An exposed β-strand poses a particular chemical problem: a partner must satisfy its backbone hydrogen bonds while accommodating the greasy and charged side chains around it. The target here, an ACT domain-containing protein from the Asgard group of archaea, presented such a strand beside a helix.

Target sequence: MWRTIVDYLSESPQRLKVAEAIVRHGFHVERPGVIKCGDIRIPLKSLGTALGIDRRTVRATTEDICENEELCEFFSLLRPAGPSLEKVKSVLGYGVVTIFVESPGSPGILSEVTSRIAGYGIPIRQVLAEDVAIYQDPCLKVITEEPLSGKVIETLADIRGVRKVIIDK

Starting minibinder, 85 residues: GRKRSEFLRLILSDFTDLFATTGATRLEIDPFPAPADDDADDDNDDDYRLFARVRLSRPLSDGDDDDYKTLLYEELEYADYRDRQ

Predicted complex (target, then binder):
């Protein structure tokens, strides 16, 4: 899907930036000029201001999207996945670890990560697995009930296929 | 590979105390390979040099943004690190 978006909008960097923002926020395009988040209308000027892009370009992007049958369907069905707990982790006392893998499309990494964390008796509060068709360098974010100790994180590093690790506290 | 996983483990062991005692809120470990000699690269998975970028950082401002201030940055090589054993 992301490749289709880039191919269709490739000659307009600003329109591509608009489309990416719609996807990233889980907004949808109901019809030309109408962007929504669930039942809430997102004013085109508000989105344009956030991106540094004129609202007329935002409108034109929605028109381009609606003229392509495949993109029209995809963008009409987008919904947000709920709140990310990552940025509220300190308020909740949670830990966050981000894992990048050598082969993002390969099965089994999530299972290995969650099994090792569970082995230490630490509940998992949220898992975010970025989609390979949408993200250029997709990662796995795991939000845990408490910050993970160095020993736990070392166990995760032993998982075959782990490339990069980011630990937030 | 096994080389990469061992490197991650050694770095985590070394940097855990520093991460706990500095003002950093983020520890980032990014291993990367570099090619060895051409003749040595046929079918040997261990025929590469392995490095890592290690970064301790915190948000640049009190507010939440995507910008981080680097407190410490190291580029390490696995061969050197392993020899410290």
């Amino acid at each position: 899907m992301w490749r289709t978006i880039v191919d269709y909008l490739s000659e307009s960097p600003q329109r591509l930036k608009v489309a990416e923002a719609i996807v990233r926020h889980g907004f949808h395009v109901e019809r030309p000029g109408v962007i929504k988040c669930g039942d809430i209308r997102i004013p085109l000027k508000s989105l344009g201001t956030a991106l540094g892009i004129d609202r007329r370009t935002v409108r034109a992007t929605t028109e381009d999207i609606c003229e392509n049958e495949e993109l029209c369907e995809f963008f009409s069905l987008l919904r947000p996945a709920g709140p990310s707990l990552e940025k509220v982790k300190s308020v909740l006392g949670y830990g966050v670890v981000t894992i990048f893998v050598e082969s993002p499309g390969s099965p089994g990494i999530l299972s290995e990560v969650t099994s090792r964390i569970a082995g230490y008796g630490i509940p998992i509060r949220q898992v975010l697995a970025e989609d390979v068709a949408i993200y250029q360098d997709p990662c796995l974010k795991v939000i845990t009930e408490e910050p993970l100790s160095g020993k736990v994180i070392e166990t995760l590093a032993d998982i075959r296929g782990v490339r990069k690790v980011i630990i937030d506290k | 590979g096994r080389k990469r996983s061992e490197f991650l483990r050694l770095i985590l062991s070394d940097f855990t105390d520093l991460f706990a005692t500095t003002g950093a809120t983020r520890l980032e470990i990014d291993p990367f390979p570099a090619p060895a000699d051409d003749d040595a690269d046929d079918d040997n998975d261990d025929d590469y040099r392995l490095f890592a970028r290690v970064r301790l950082s915190r948000p640049l401002s009190d507010g939440d943004d995507d910008d981080y201030k680097t407190l410490l940055y190291e580029e390490l090589e696995y061969a050197d690190y392993r020899d410290r054993q």

The binder paired its first strand with the target's V165 to K169 and laid its first helix alongside, while an acidic loop reached the target's K87. All structures and binding outcomes were computed, not measured. Each variant carried several replacements in the binder and was compared with the template, the best design up to that point.

## Variant 1

F19L, D45E and A79E produced weaker predicted binding. In the binder's first helix, F19 had rested against the target's I167 and K169 and made a backbone hydrogen bond to K169. Leucine kept only the packing with K169. That shorter reach may have contributed, although the other replacements, both away from the interface, could not be excluded.

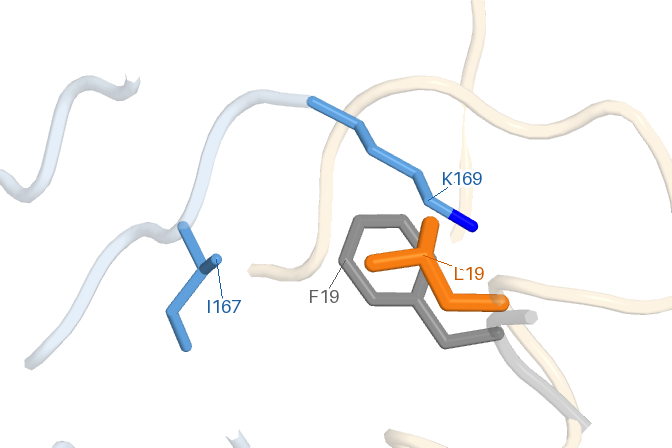
F19L beside target I167 and K169, with the old side chain gray, the new one orange and target residues blue. Here and below, any dashes link polar atoms that lie close in one sampled model; the discussion ignores those that don't recur across predictions.

## Variant 2

When A20E and R26Y were set against the template, the predicted advantage lay heavily with the template. On the pairing strand, R26 had lain against the target's I166 and formed a salt bridge with its D168. Tyrosine preserved the packing but had no charge to offer, a plausible cause of the loss. Position 20 only grazed the target's K169 before and after.

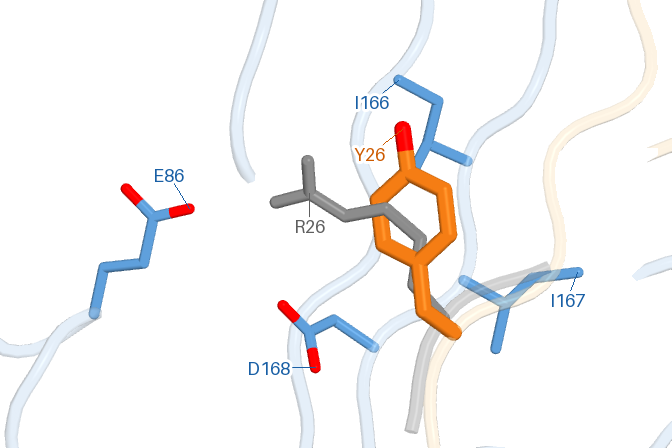
R26Y with target E86, I166, I167 and D168.

## Variant 3

The variant with L27F and E28K lost predicted affinity. Phenylalanine retained the backbone pairing and side-chain contact that L27 had made with the target's I167. Lysine at 28 still lay against the target's I166, but brought a positive charge close to its K164. Repulsion was a reasonable explanation, though the bulkier ring might also have mattered.

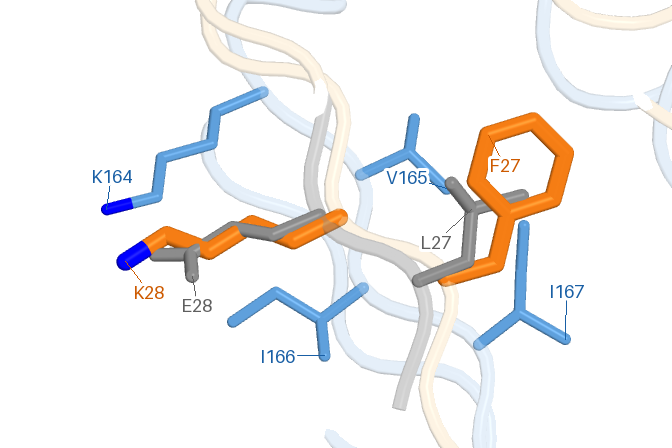
L27F and E28K with target K164, V165, I166 and I167.

## Variant 4

T16Q and P31V gave a better binder in the prediction. Proline, lacking an amide hydrogen, had only brushed the target's R163 and K164. Valine formed a backbone hydrogen bond with R163, extending the strand pairing, and probably explained the gain, since helix position 16 remained at the margin of the target's G150. The binder's D30 also gained a salt bridge to target R163, and its R9 met target D158. This variant became the template.

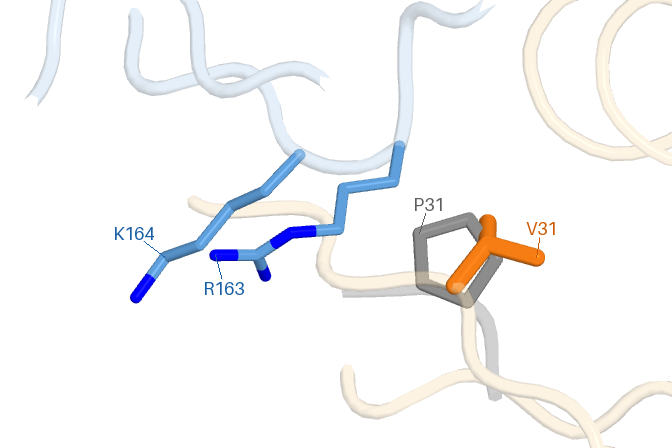
P31V with target R163 and K164.

## Variant 5

Together, L8A, R26L and D30V produced far weaker predicted binding, and no reliable complex emerged. In the template, L8 had nestled against the target's A157 and V162, while R26 and D30 formed salt bridges with its D168 and R163. The replacements shortened a hydrophobic side chain and removed these charges at once, so their separate costs were unknown.

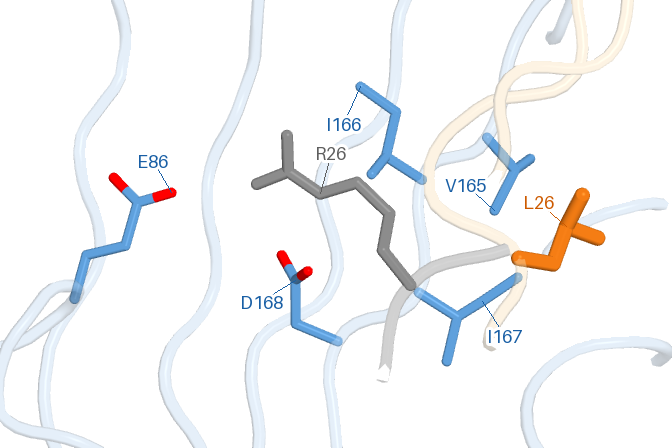
R26L, with the variant overlaid on the template's pose, near target E86, V165, I166, I167 and D168.

## Variant 6

The comparison of L8F, L12E and Y68R with the template strongly favored the template in predicted binding. L12 had packed against I153 and E154 of the target's helix, whereas glutamate made only glancing contacts, presumably because a carboxylate suited neither a greasy nor an acidic neighbor. F8 spread onto the target's R163 and V165, but the binder's R4 and R9 lost packing, suggesting a displaced helix. Position 68 gave up a marginal contact with target D168.

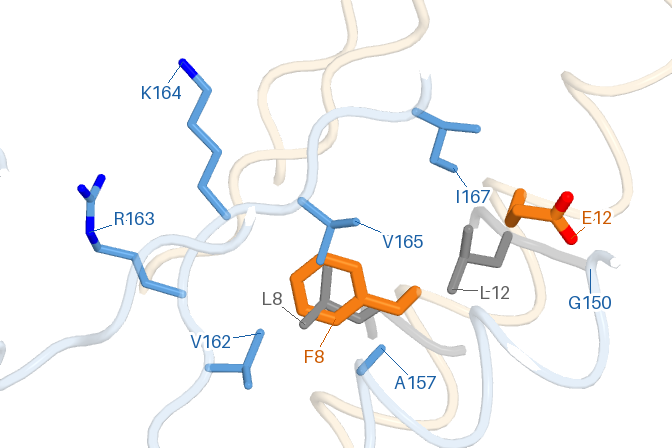
L8F and L12E with target G150, A157, V162, R163, K164, V165 and I167.

## Variant 7

With L8V, I29V and Y68N, predicted affinity stayed about level. V8 kept the target's A157 and exchanged its V162 for R163 and V165, so a smaller branched side chain appeared acceptable. V29 preserved the backbone bond to target V165. N68 made no lasting contact, and the binder's D30 lost its salt bridge. The template was retained.

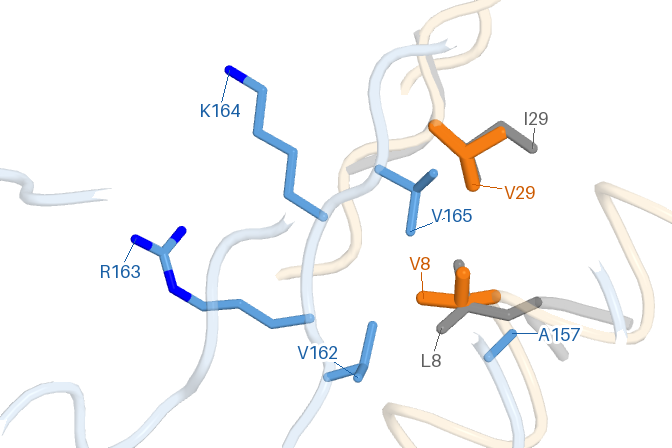
L8V and I29V with target A157, V162, R163, K164 and V165.

## Variant 8

Q16L, F19L and D67V made no appreciable change in predicted binding. L19 again packed only against the target's K169, L16 lightly touched its G150 and I153, and loop position 67 stayed clear. Thus F19L did not always bring a penalty. Either L16 compensated, or the loss in variant 1 depended on its other replacements or its earlier template.

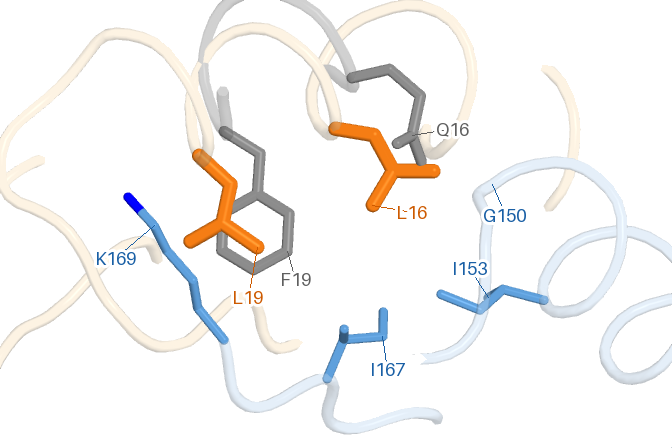
F19L and Q16L with target G150, I153, I167 and K169.

## Variant 9

The result of F19Y and D65A was weaker predicted binding. Tyrosine kept the contacts of phenylalanine and added hydrogen bonding to the backbone of the target's I167 and K169. In the acidic loop, however, alanine abandoned the packing of D65 against target K87 and its salt bridge to K89. The lost charge may have outweighed the new bonds, or burying a hydroxyl may have carried its own cost.

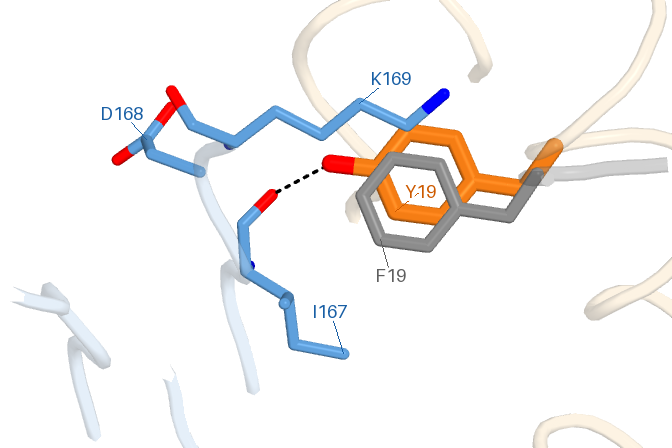
F19Y with target I167, D168 and K169.

## Variant 10

Against L8F, D65L and D66E, the template held a large advantage in predicted binding. Both loop positions lost hold of the target's K87, even though glutamate preserved the charge at 66. F8 again touched more of the target's strand, from V162 to V165, while the binder's R4 lost its packing against target R163. Crowding by the ring and release of the loop were both possible causes.

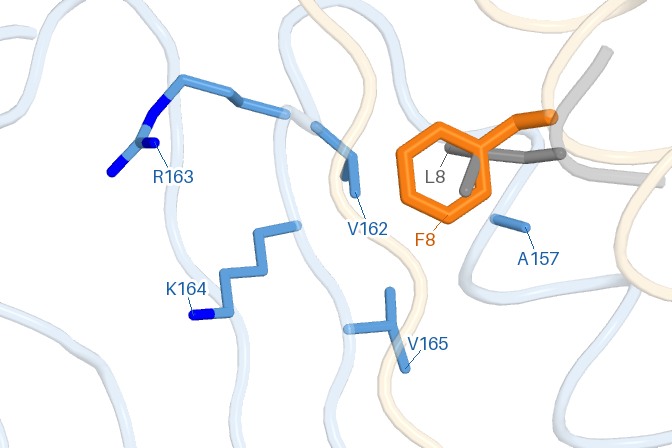
L8F with target A157, V162, R163, K164 and V165.

## Variant 11

The variant with S13R, D30E and R82I gained predicted affinity. Like aspartate, E30 formed a salt bridge with the target's R163 and lay against its K164. R13 only skimmed the target's E154, as serine had, and position 82 was off the interface. The binder's L8 newly reached target V165, but the contacts did not single out a responsible replacement. All three passed into the new template.

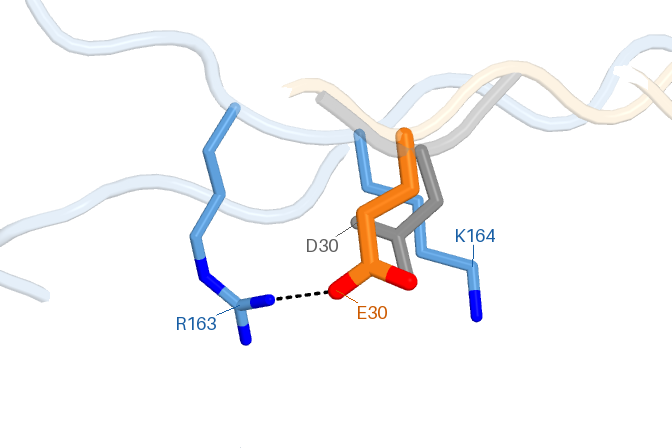
D30E with target R163 and K164.

## Variant 12

L18I and D83A gave a much worse binder in the prediction. Neither helical position engaged the target before or after. Elsewhere, the binder's L8 lost target V165 and its D66 lost the salt bridge to target K87. An indirect shift was conceivable, but the contacts did not explain so large an effect.

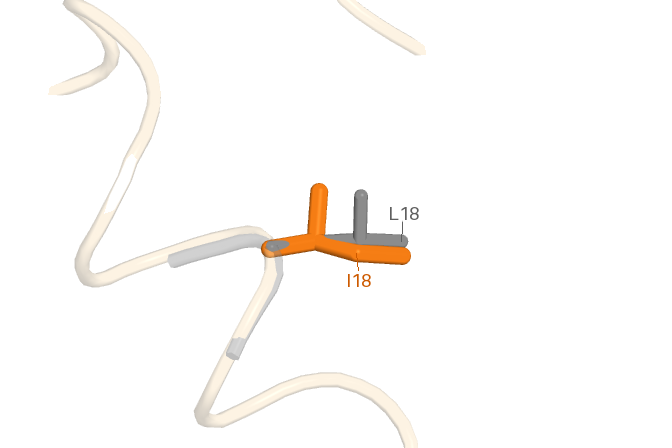
L18I, with no target residue close enough to be drawn.

## Variant 13

K3R, Y73S and E77S left predicted binding essentially unaltered. Position 3 in the first helix and positions 73 and 77 in the third strand had no steady contact with the target in either design, which was consistent with their tolerance. The template stood.

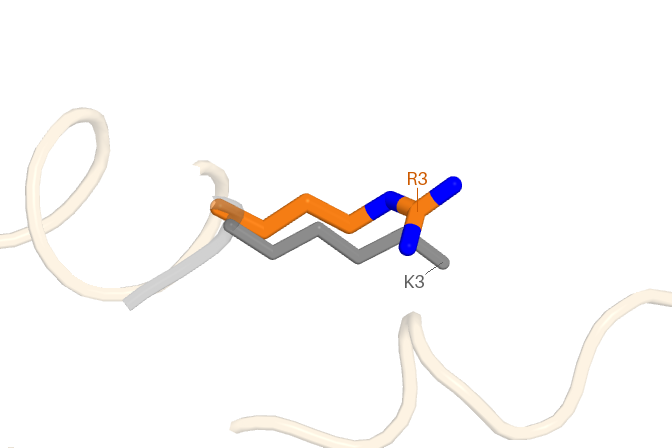
K3R, with no target residue near enough to show.

## Variant 14

Between the template and the variant with R9D, L12Y and T25D, predicted binding favored the template. R9 had formed salt bridges with the target's E154 and D158, and aspartate put a like charge beside them, probably causing repulsion. Y12 covered more surface than leucine, adding the target's G150 and I167, without rescuing the variant. D25 kept the backbone bond to target K169.

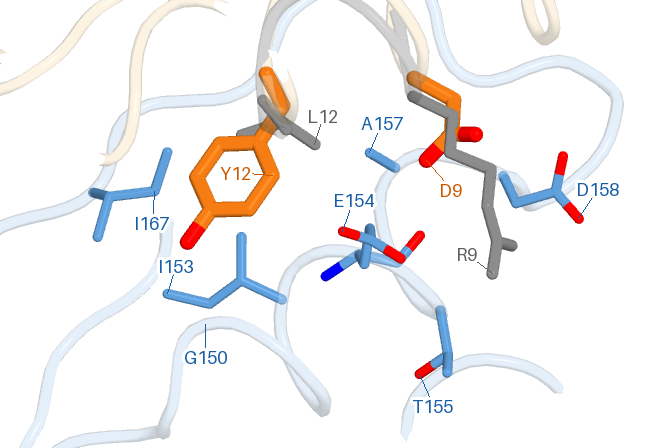
L12Y and R9D with target G150, I153, E154, T155, A157, D158 and I167.

## Variant 15

For T25D and D39N, predicted affinity was on a par with the template. Position 25 paired with the target's K169 through the backbone, which aspartate supplied as readily as threonine, and loop position 39 made no contact. This suggested that the loss in variant 14 arose at position 9 or 12.

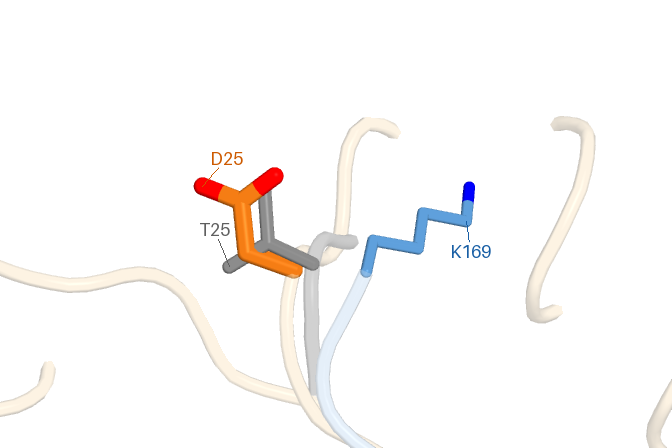
T25D with target K169.

## Variant 16

L12E, L27V and D66T made a far poorer binder in the model. Glutamate at 12 left the target's I153 and lay against its G150, K151 and E154. V27 kept its backbone bond to target I167 but no longer packed against it, and T66 forfeited the salt bridge to target K87. The binder's R4 and L8 also shifted their contacts. As in variant 6, an acid in place of L12 accompanied a large loss, though again it was not tested alone.

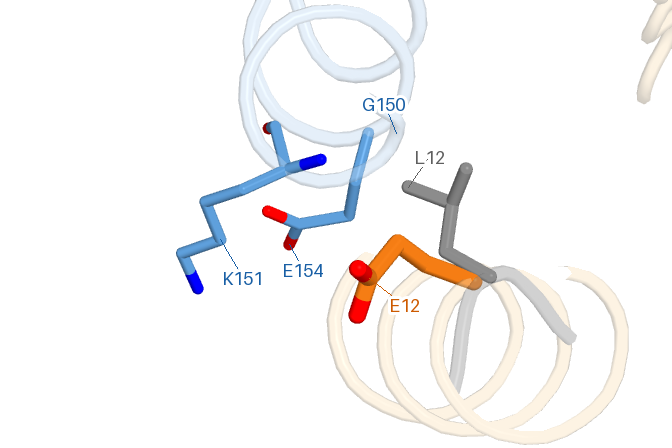
L12E, with the template overlaid on the variant's pose, near target G150, K151 and E154.

## Variant 17

R9I, A20D and E30D produced roughly unchanged predicted binding. Isoleucine still packed against the target's E154 and D158 but could form no salt bridge. New bridges, possibly compensating, joined the binder's R13, D20 and R26 to the target's E154, K169 and E86, respectively. D30 kept its bridge to target R163. Position 9 therefore seemed able to do without its charge, and the tolerance of an acid at 20 pointed to R26Y as the likelier cause in variant 2.

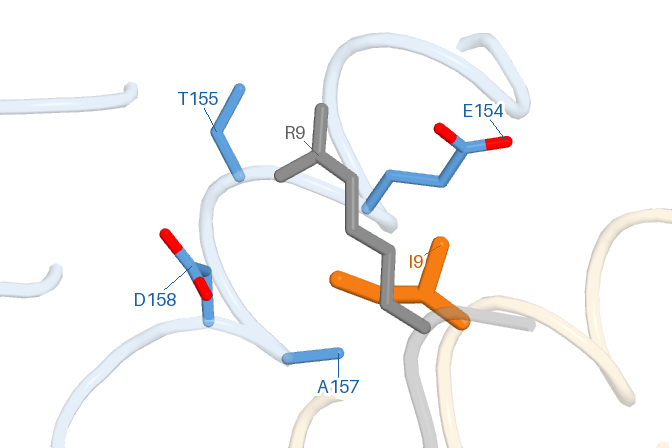
R9I with target E154, T155, A157 and D158.

## Variant 18

R4L, R9I and A20D tied with the template in predicted binding. Leucine at 4 preserved the packing of arginine against the target's E102 and R163 while surrendering the salt bridge to E102. I9 and D20 behaved as before, and the binder's R13 and R26 again found new acidic partners. The R4 bridge appeared dispensable in this setting, and the template was kept.

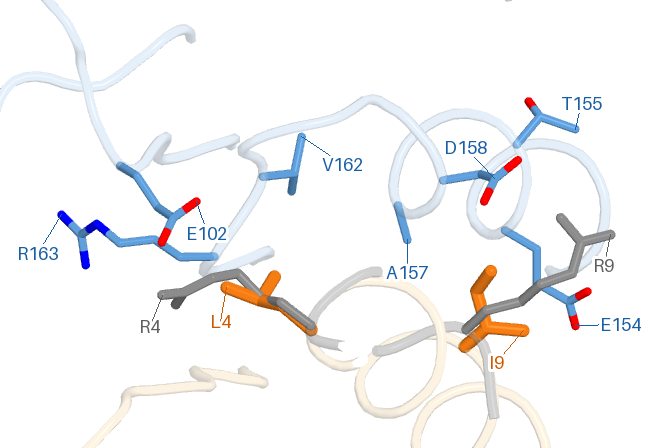
R9I and R4L with target E102, E154, T155, A157, D158, V162 and R163.

## The final design

The best design was variant 11, which carried S13R, T16Q, D30E, P31V and R82I. It had a confidently modelled interface and was predicted to bind better than the starting design.

Final sequence: GRKRSEFLRLILRDFQDLFATTGATRLEIEVFPAPADDDADDDNDDDYRLFARVRLSRPLSDGDDDDYKTLLYEELEYADYIDRQ

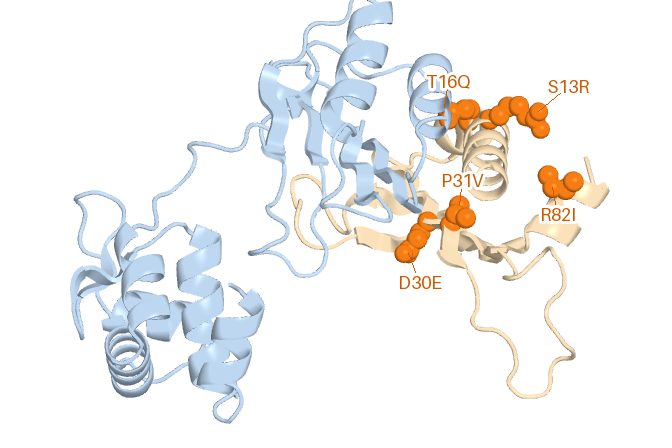
The final complex, with the target pale blue, the binder pale orange and side chains that differ from the start as orange spheres.

The predictions favored a continuous backbone pairing of binder positions 25, 27, 29 and 31 with the target's K169, I167, V165 and R163, with valine preferred to proline at 31. Between these positions they favored complementary charges: arginine at 26 for the target's D168, and acids at 28 and 30 for its K164 and R163. Aspartates at binder positions 65 and 66 suited the target's K87.

For hydrophobic packing, the predictions favored moderate size: leucine or valine at 8 near the target's A157 and V165, and leucine at 12 and 27 against its I153 and I167, respectively. Phenylalanine at 19 was never bettered, while positions 4 and 9 accepted aliphatic side chains when other salt bridges formed. Although no replacement was tested alone, the predictions argued against a ring or alanine at 8, an acid at 9 or 12, lysine at 28, and removal of the charges at 26, 65 and 66.